The target is ribonuclease P protein component 2 from Methanosarcinales.

Target sequence: MKILPPTLREKKRYLTVEIMKDGRINRDRFLRALQDSIKDLFGDVGLSETGLRLLHFDGTRAVVRCTPKMVWAVRAGIATITQIDGVKVSVRVIGIGGTVRSVMEKYVETGSENMSLQLLK

Starting nanobody, numbered sequentially rather than by an antibody scheme: QLQLVESGGGLVQAGGSLRLSCTASGSADRMGWFRQGPGKEREFVASIYPKFGKIYYVDSVKGRFTISRDNAKNTLYLQMNSLKSEDTAVYYCAAVTYTDDSYTTHWGKGTRVTVSS

Backbone model:
Amino acid sequence: MKILPPTLREKKRYLTVEIMKDGRINRDRFLRALQDSIKDLFGDVGLSETGLRLLHFDGTRAVVRCTPKMVWAVRAGIATITQIDGVKVSVRVIGIGGTVRSVMEKYVETGSENMSLQLLK
Amino acid sequence: QLQLVESGGGLVQAGGSLRLSCTASGSADRMGWFRQGPGKEREFVASIYPKFGKIYYVDSVKGRFTISRDNAKNTLYLQMNSLKSEDTAVYYCAAVTYTDDSYTTHWGKGTRVTVSS
Repeated sequence: MKILPPTLREKKRYLTVEIMKDGRINRDRFLRALQDSIKDLFGDVGLSETGLRLLHFDGTRAVVRCTPKMVWAVRAGIATITQIDGVKVSVRVIGIGGTVRSVMEKYVETGSENMSLQLLK
Repeated sequence: QLQLVESGGGLVQAGGSLRLSCTASGSADRMGWFRQGPGKEREFVASIYPKFGKIYYVDSVKGRFTISRDNAKNTLYLQMNSLKSEDTAVYYCAAVTYTDDSYTTHWGKGTRVTVSS
């Protein structure tokens, strides 16, 4: 067995999604809907291979982490979400980056409301 | 561990001015001011991105409050002019720091501002 040095650690990708909705959706419901969407398309193994993690959720924006090779699968899962717990939604990827900082700075932190939501969570 | 220490609060007459300071123990990716008035929830006041100098204000303070930063001293300022009784609150300094895959929010203990009529 070979232990990888820190400089060879597996890279990650961070996708920023925009959530357009006519109602309220909480963090756990969004995460479950995304996991279920990916599982429905690619099975439990496919979901596991994404390394999916929800890193930020403020109701209108979310940031999810996945492996670089599975970005396409996460994008597909996002594109097929049309409702969450009966609330109609439109969910789309608005940015992709290599760090949380870059995607937050570019796609989430655009005004006073985003600073407020980030700090109140 | 980033630490934030506020100062500059006090009692002031309506129409007066105060300058709040917040000294951070290190660099932060965003900094801002929040306030909590009597019987109210904590609300956003102003923020600055130290790296880009981008500044945001809540509408109720635009033109009266000015946020600024001294990067060399890691100190955030809030110049509050034309103070009104509704500005009475505990003012909190807040900061965000990023890692590759997370962020951390840091809060100061707050400094009280009382505006008397």

The structures here are computed, so every effect on binding is a prediction rather than a measurement.

The first trial changes binder Tyr98 to Glu. The tyrosine lies against target Arg101 and Met104 and hydrogen-bonds to Glu109. With this mutation, affinity will probably fall sharply. No reliable pose emerges, plausibly because the ring's packing is gone and an acid now faces Glu109.

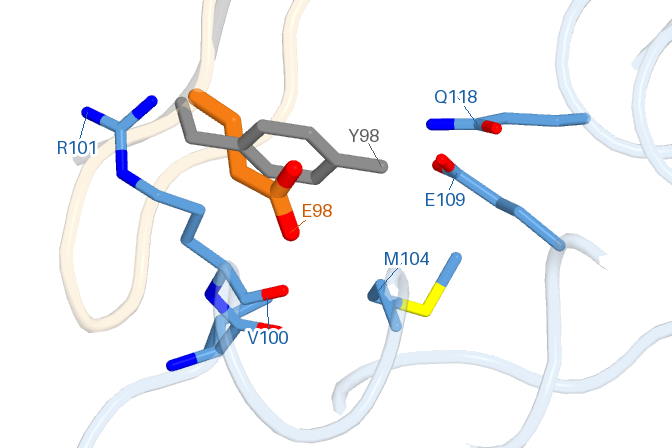
Tyr98 to Glu, overlaid on the earlier pose, with the old side chain gray, the new one orange, and target residues including Arg101, Met104 and Glu109 blue. These views use one predicted model apiece and draw its polar contacts as dashes; the text counts only contacts that most of the models share.

Next, binder Tyr98 to Thr is paired with Tyr103 to Asn. Tyr103 hydrogen-bonds to target His56 and also touches Met104 and Gln118. The pair leaves the predicted hold far looser, with no dependable pose. Removing both rings likely uncovers Met104, though the effects can't be separated.

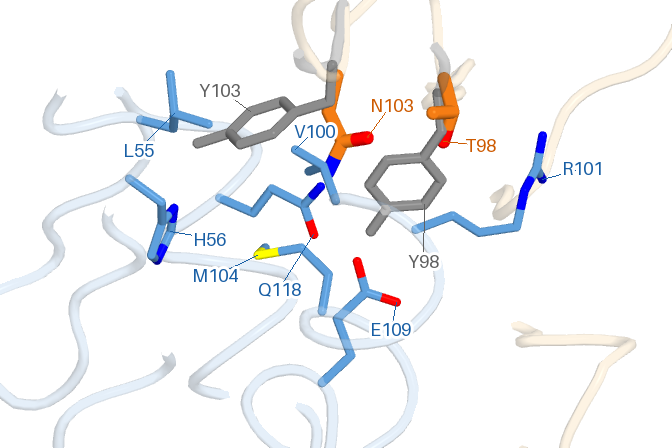
Tyr98 to Thr and Tyr103 to Asn, overlaid near target His56, Met104 and Glu109.

Binder Thr99 to Ser comes with Asp101 to Glu. The threonine grazes target Val100 and Arg101, while the aspartate touches Tyr14 and salt-bridges to Arg65. This variant is expected to gain affinity and becomes the reference, the design that further mutations build on. Ser99 makes a backbone-to-backbone hydrogen bond with target Arg101, and binder Tyr98 gains a backbone hydrogen bond there too. A better-seated loop may outweigh the loss of salt bridges to target Arg65 and Glu109, but neither mutation can be credited alone.

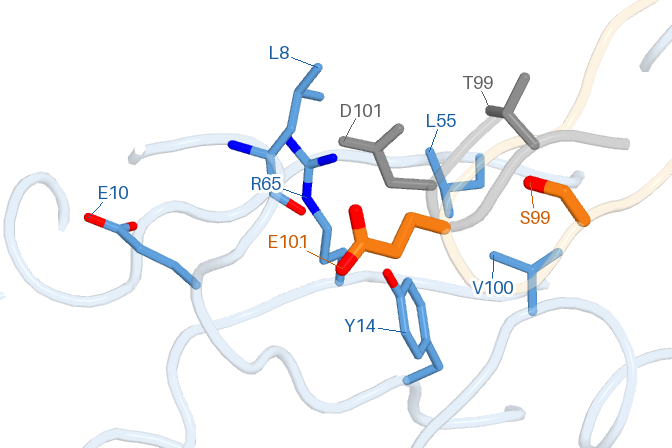
Thr99 to Ser and Asp101 to Glu, with target Tyr14, Arg65 and Val100.

Binder Tyr49 rests against target Glu109. Introduce Tyr49 to Phe and what you get is a predicted decline in binding. The ring keeps that contact and adds target Met115, while binder Tyr103 loses Met104. The hydroxyl may suit this acidic neighbor better than a bare ring does.

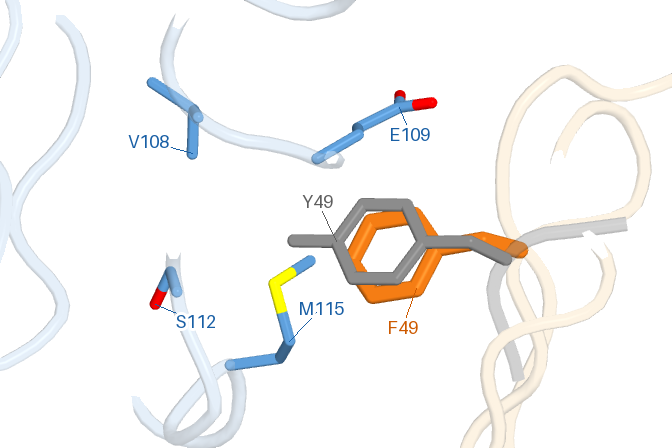
Tyr49 to Phe, with target Glu109 and Met115.

Ala94 to Met alters a binder residue with no consistent target contact. Binding is expected to increase relative to the reference, and the mutation is kept. Methionine makes no lasting contact either, so the interface doesn't explain the gain.

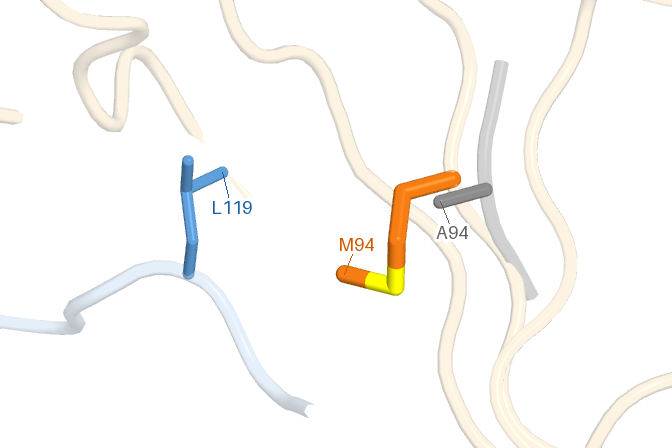
Ala94 to Met, with target Leu119.

Binder Lys54 touches target Glu109 and hydrogen-bonds to the backbone of Ser112. Consider Lys54 to Ser, which worsens modeled binding considerably. Serine has no stable contact, the binder shifts, and its Lys51 and Phe52 lose packing. The lysine's reach probably helps anchor this loop.

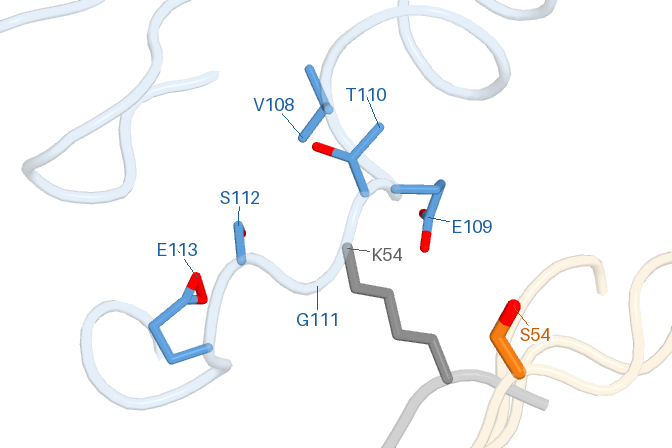
Lys54 to Ser, with target Glu109, Gly111 and Ser112.

Tyr98 to Phe removes the binder hydroxyl that bonds to target Glu109. In that event, affinity will probably decrease. The ring still meets target Val100, Arg101 and Met104, but its residue's hydrogen bonds disappear and the pose moves, suggesting that the hydroxyl helps position the binder.

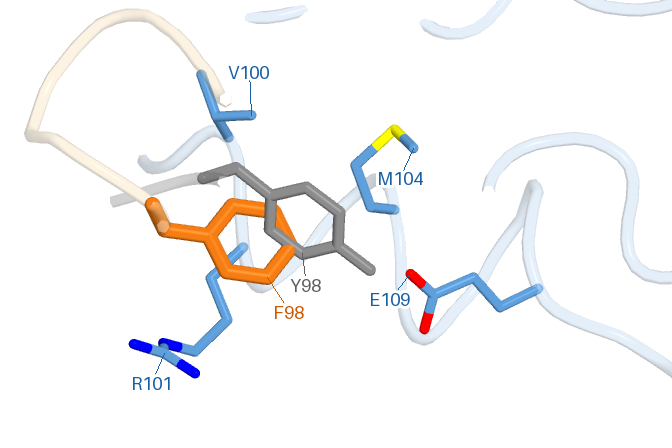
Tyr98 to Phe, with target Val100, Arg101, Met104 and Glu109.

Binder Phe52 sits against target Glu105, Glu109 and Thr110. Phe52 to Arg leaves the predicted hold tighter, and it is carried forward. Arginine keeps the packing against Glu109 and Thr110 and adds a salt bridge to Glu109. Matching the charge of this acidic patch seems worth the packing that binder Lys51 and Lys54 give up.

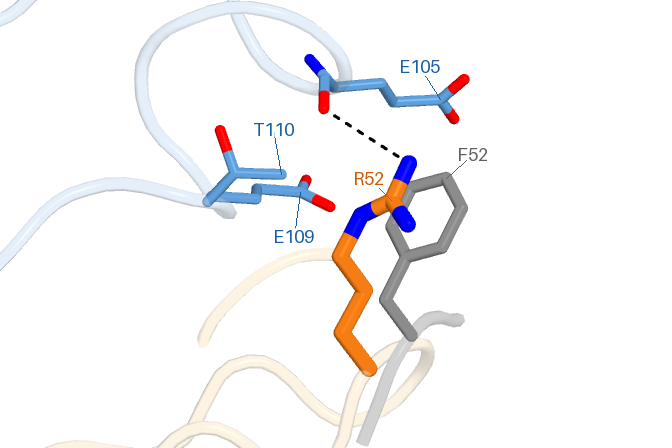
Phe52 to Arg, with target Glu105, Glu109 and Thr110.

Binder Asp100 touches target Thr99 and pairs its backbone with that of Val100. The Asp100 to Tyr variant is predicted to roughly keep the reference's affinity, and is not adopted. Both contacts survive a shift in pose, probably because a main-chain hydrogen bond asks little of the side chain.

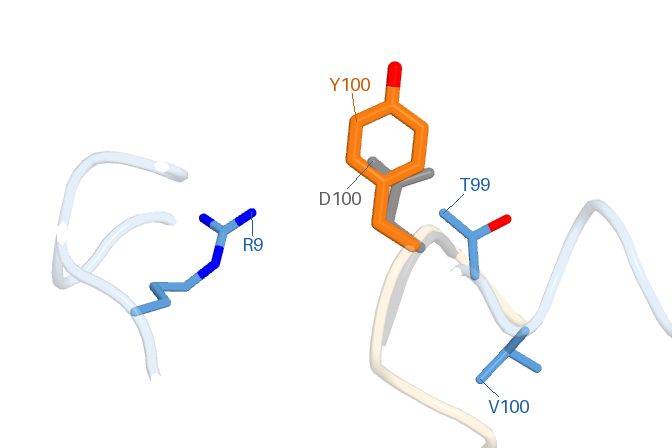
Asp100 to Tyr, with target Arg9, Thr99 and Val100.

Binder Ser99 bonds to the backbone of target Arg101, and binder Ser102 just brushes Val100. Introduce Ser99 to Glu with Ser102 to Ile and you get a steep decline in computed binding. No convincing pose is found. Larger side chains may disturb the loop, though either mutation could be responsible.

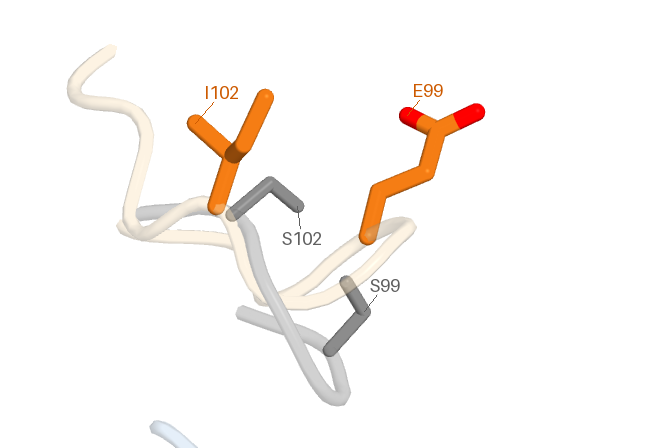
Ser99 to Glu and Ser102 to Ile, overlaid on the earlier pose.

Binder Ser99 to Ile, on its own, puts a branched side chain beside that bond to target Arg101. Binding is expected to drop far below the reference, and the binder can't be placed reliably. Since the bond appears with serine and not with the starting threonine, the loop may need a small, unbranched residue here.

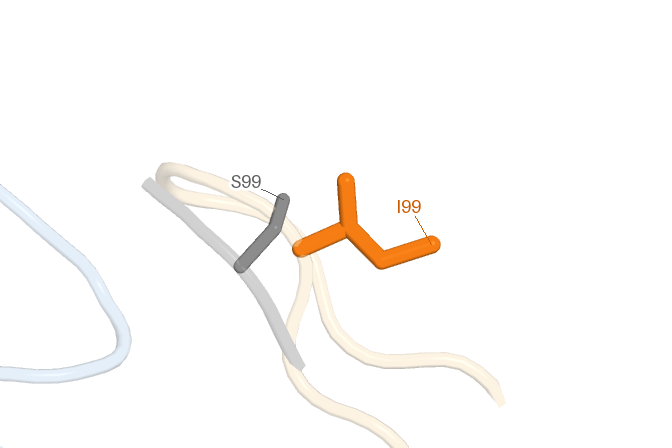
Ser99 to Ile, overlaid on the earlier pose.

Binder Arg30 makes only glancing contact with target His56. Consider Arg30 to Tyr, which worsens predicted binding. The tyrosine hydrogen-bonds to target Asn114 and Ser116 and lies against Met115 and Leu119, but the pose changes. New contacts near the target's C-terminus may come at the expense of the overall fit.

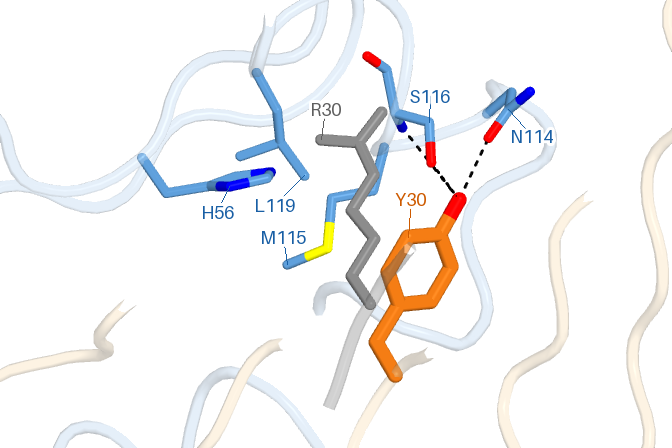
Arg30 to Tyr, with target His56, Asn114, Met115, Ser116 and Leu119.

Ser102 to Asp adds a charge where the binder skims target Val100. With this mutation, affinity will probably decrease a great deal. The light contact persists while the binder moves. The contacts offer no clear cause, though an effect on loop shape is possible.

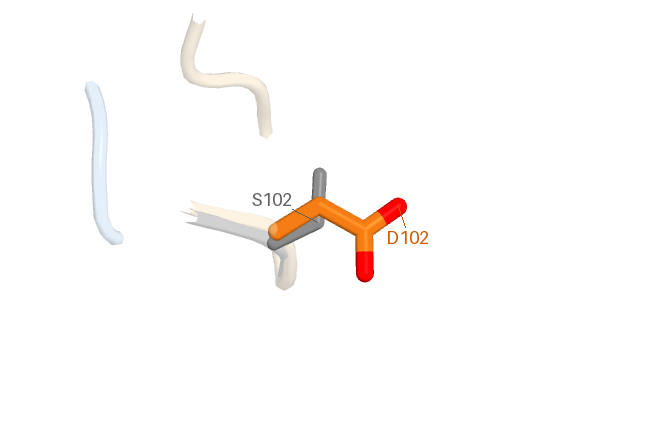
Ser102 to Asp in close-up.

Binder Ser99 to Ile is then combined with Ser102 to Thr, replacing the serines next to target Arg101 and Val100. Together they leave the modeled hold much looser, without a trustworthy pose. Ile99 already does this alone, so all we learn about Thr102 is that it offers no rescue.

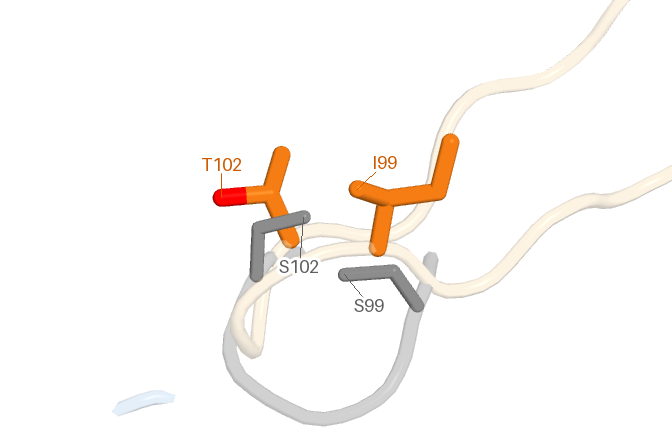
Ser99 to Ile and Ser102 to Thr in close-up.

Binder Lys51 forms a salt bridge with target Glu105. The Lys51 to Asn variant is expected to lose a lot of affinity. It has no well-defined pose, likely because a short, neutral amide can't replace the charge pair.

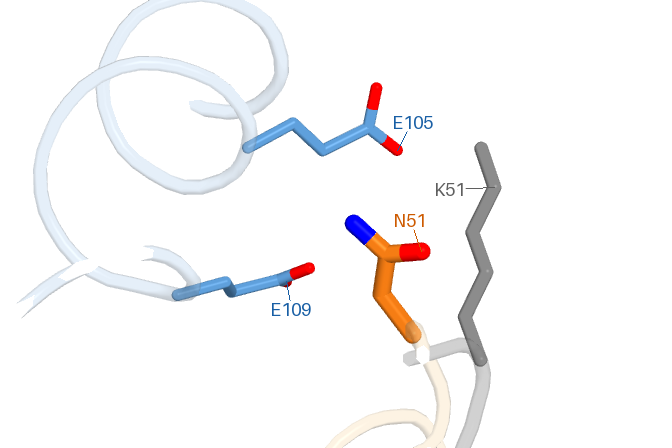
Lys51 to Asn, overlaid near target Glu105 and Glu109.

Tyr49 to Asn removes the binder ring lying against target Glu109. What you get is a large predicted decline. Asparagine does hydrogen-bond to Glu109, but the binder repositions, its Arg52 loses packing there, and its Ser99 loses the bond to Arg101. Taken with the Phe result, this suggests that both ring and hydroxyl matter.

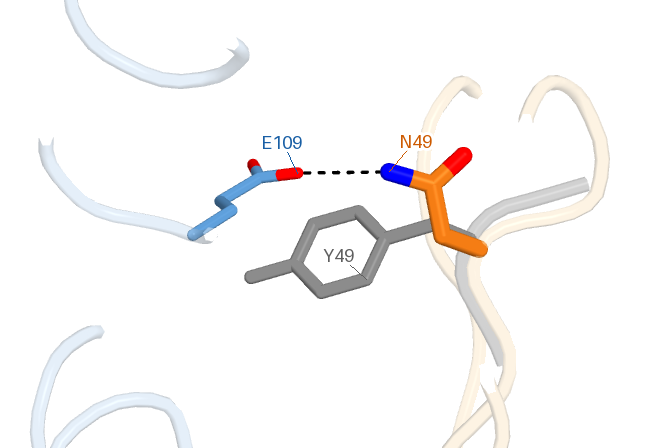
Tyr49 to Asn beside target Glu109, with the old binder overlaid on the new pose.

Binder Tyr98 to Phe returns, now alongside Arg52, again removing the hydroxyl that bonds to target Glu109. Binding is expected to decrease greatly relative to the reference. The backbone bond to target Arg101 survives this time, but the pose shifts and contacts with Glu109 and Val100 are lost. Binder Arg52 also stops packing against Glu109, which may explain the larger penalty.

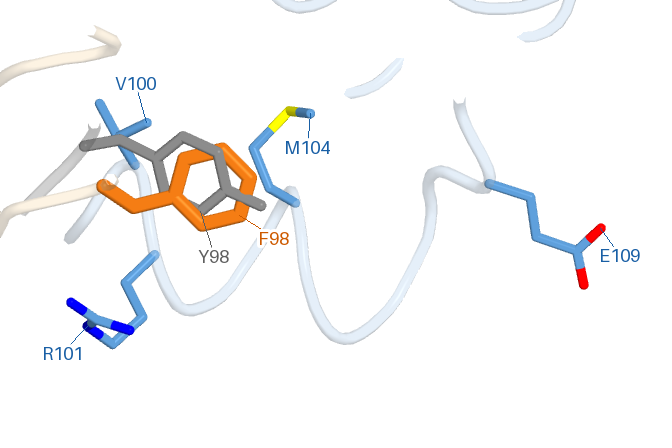
Tyr98 to Phe, shown with target Val100, Arg101, Met104 and Glu109.

Binder Glu101 only lightly touches target Tyr14, Arg65 and Val100. Consider Glu101 to Val, which leaves predicted binding about level, so the reference stands. In a shifted pose, valine still brushes Tyr14 and Val100. The charge apparently contributes little here.

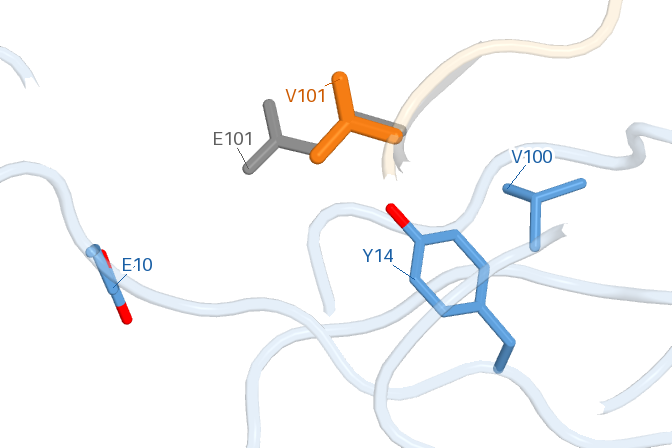
Glu101 to Val, with target Glu10, Tyr14 and Val100.

Binder Asp29 to Gly comes with Tyr56 to Phe. The aspartate salt-bridges to target Arg101, and the tyrosine leans on Asn114. With both mutations, affinity will probably fall steeply. No credible pose remains. The lost charge pair, a more flexible backbone or the missing hydroxyl could each contribute.

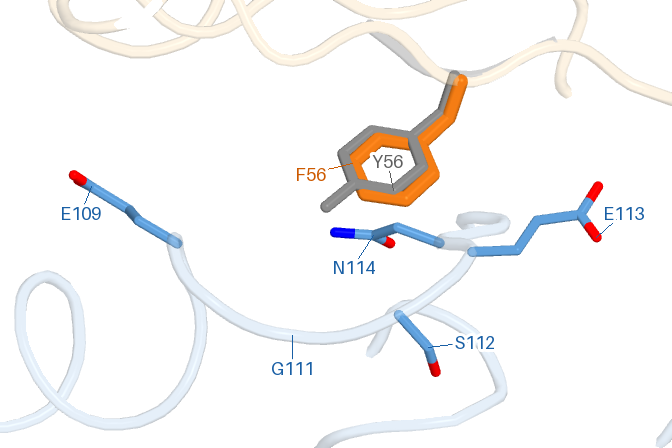
Tyr56 to Phe, overlaid near target Gly111, Ser112 and Asn114.

The best design carries Phe52 to Arg, Ala94 to Met, Thr99 to Ser and Asp101 to Glu. It is predicted to bind far better than the start, with moderate confidence in the modeled interface.

Final sequence: QLQLVESGGGLVQAGGSLRLSCTASGSADRMGWFRQGPGKEREFVASIYPKRGKIYYVDSVKGRFTISRDNAKNTLYLQMNSLKSEDTAVYYCMAVTYSDESYTTHWGKGTRVTVSS

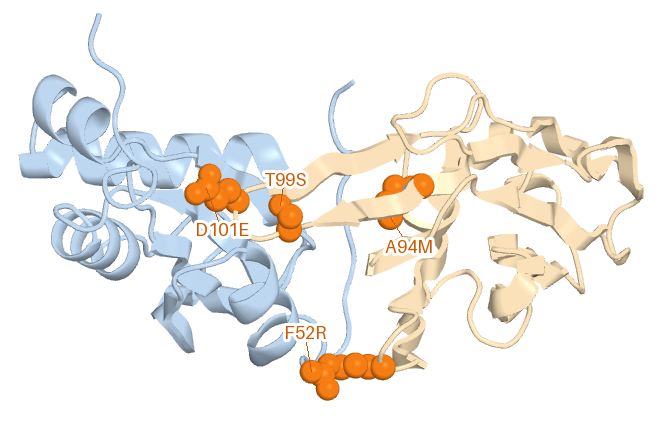
The whole final complex, with the target pale blue, the binder pale orange and the mutated side chains as orange spheres.

For this target, the predictions favor positive side chains at binder positions 51 and 52, facing target Glu105 and Glu109, and a long lysine at 54 to reach the nearby backbone. They favor tyrosine over phenylalanine or smaller residues at 49 and 98, with Tyr98 both covering the target helix and bonding to Glu109. Serine is preferred at binder 99 and 102, in the loop whose backbone pairs with target Val100 and Arg101, while binder 100 and 101 look more tolerant. Met94 is favored for no visible reason. Binder Asp29, Tyr56 and Tyr103 also carry contacts and seem worth keeping, although none is tested alone.

The predictions argue against adding bulk or charge at the two serines, shortening the lysines, stripping the tyrosine hydroxyls, or accepting a shifted pose for extra contacts with the target's tail.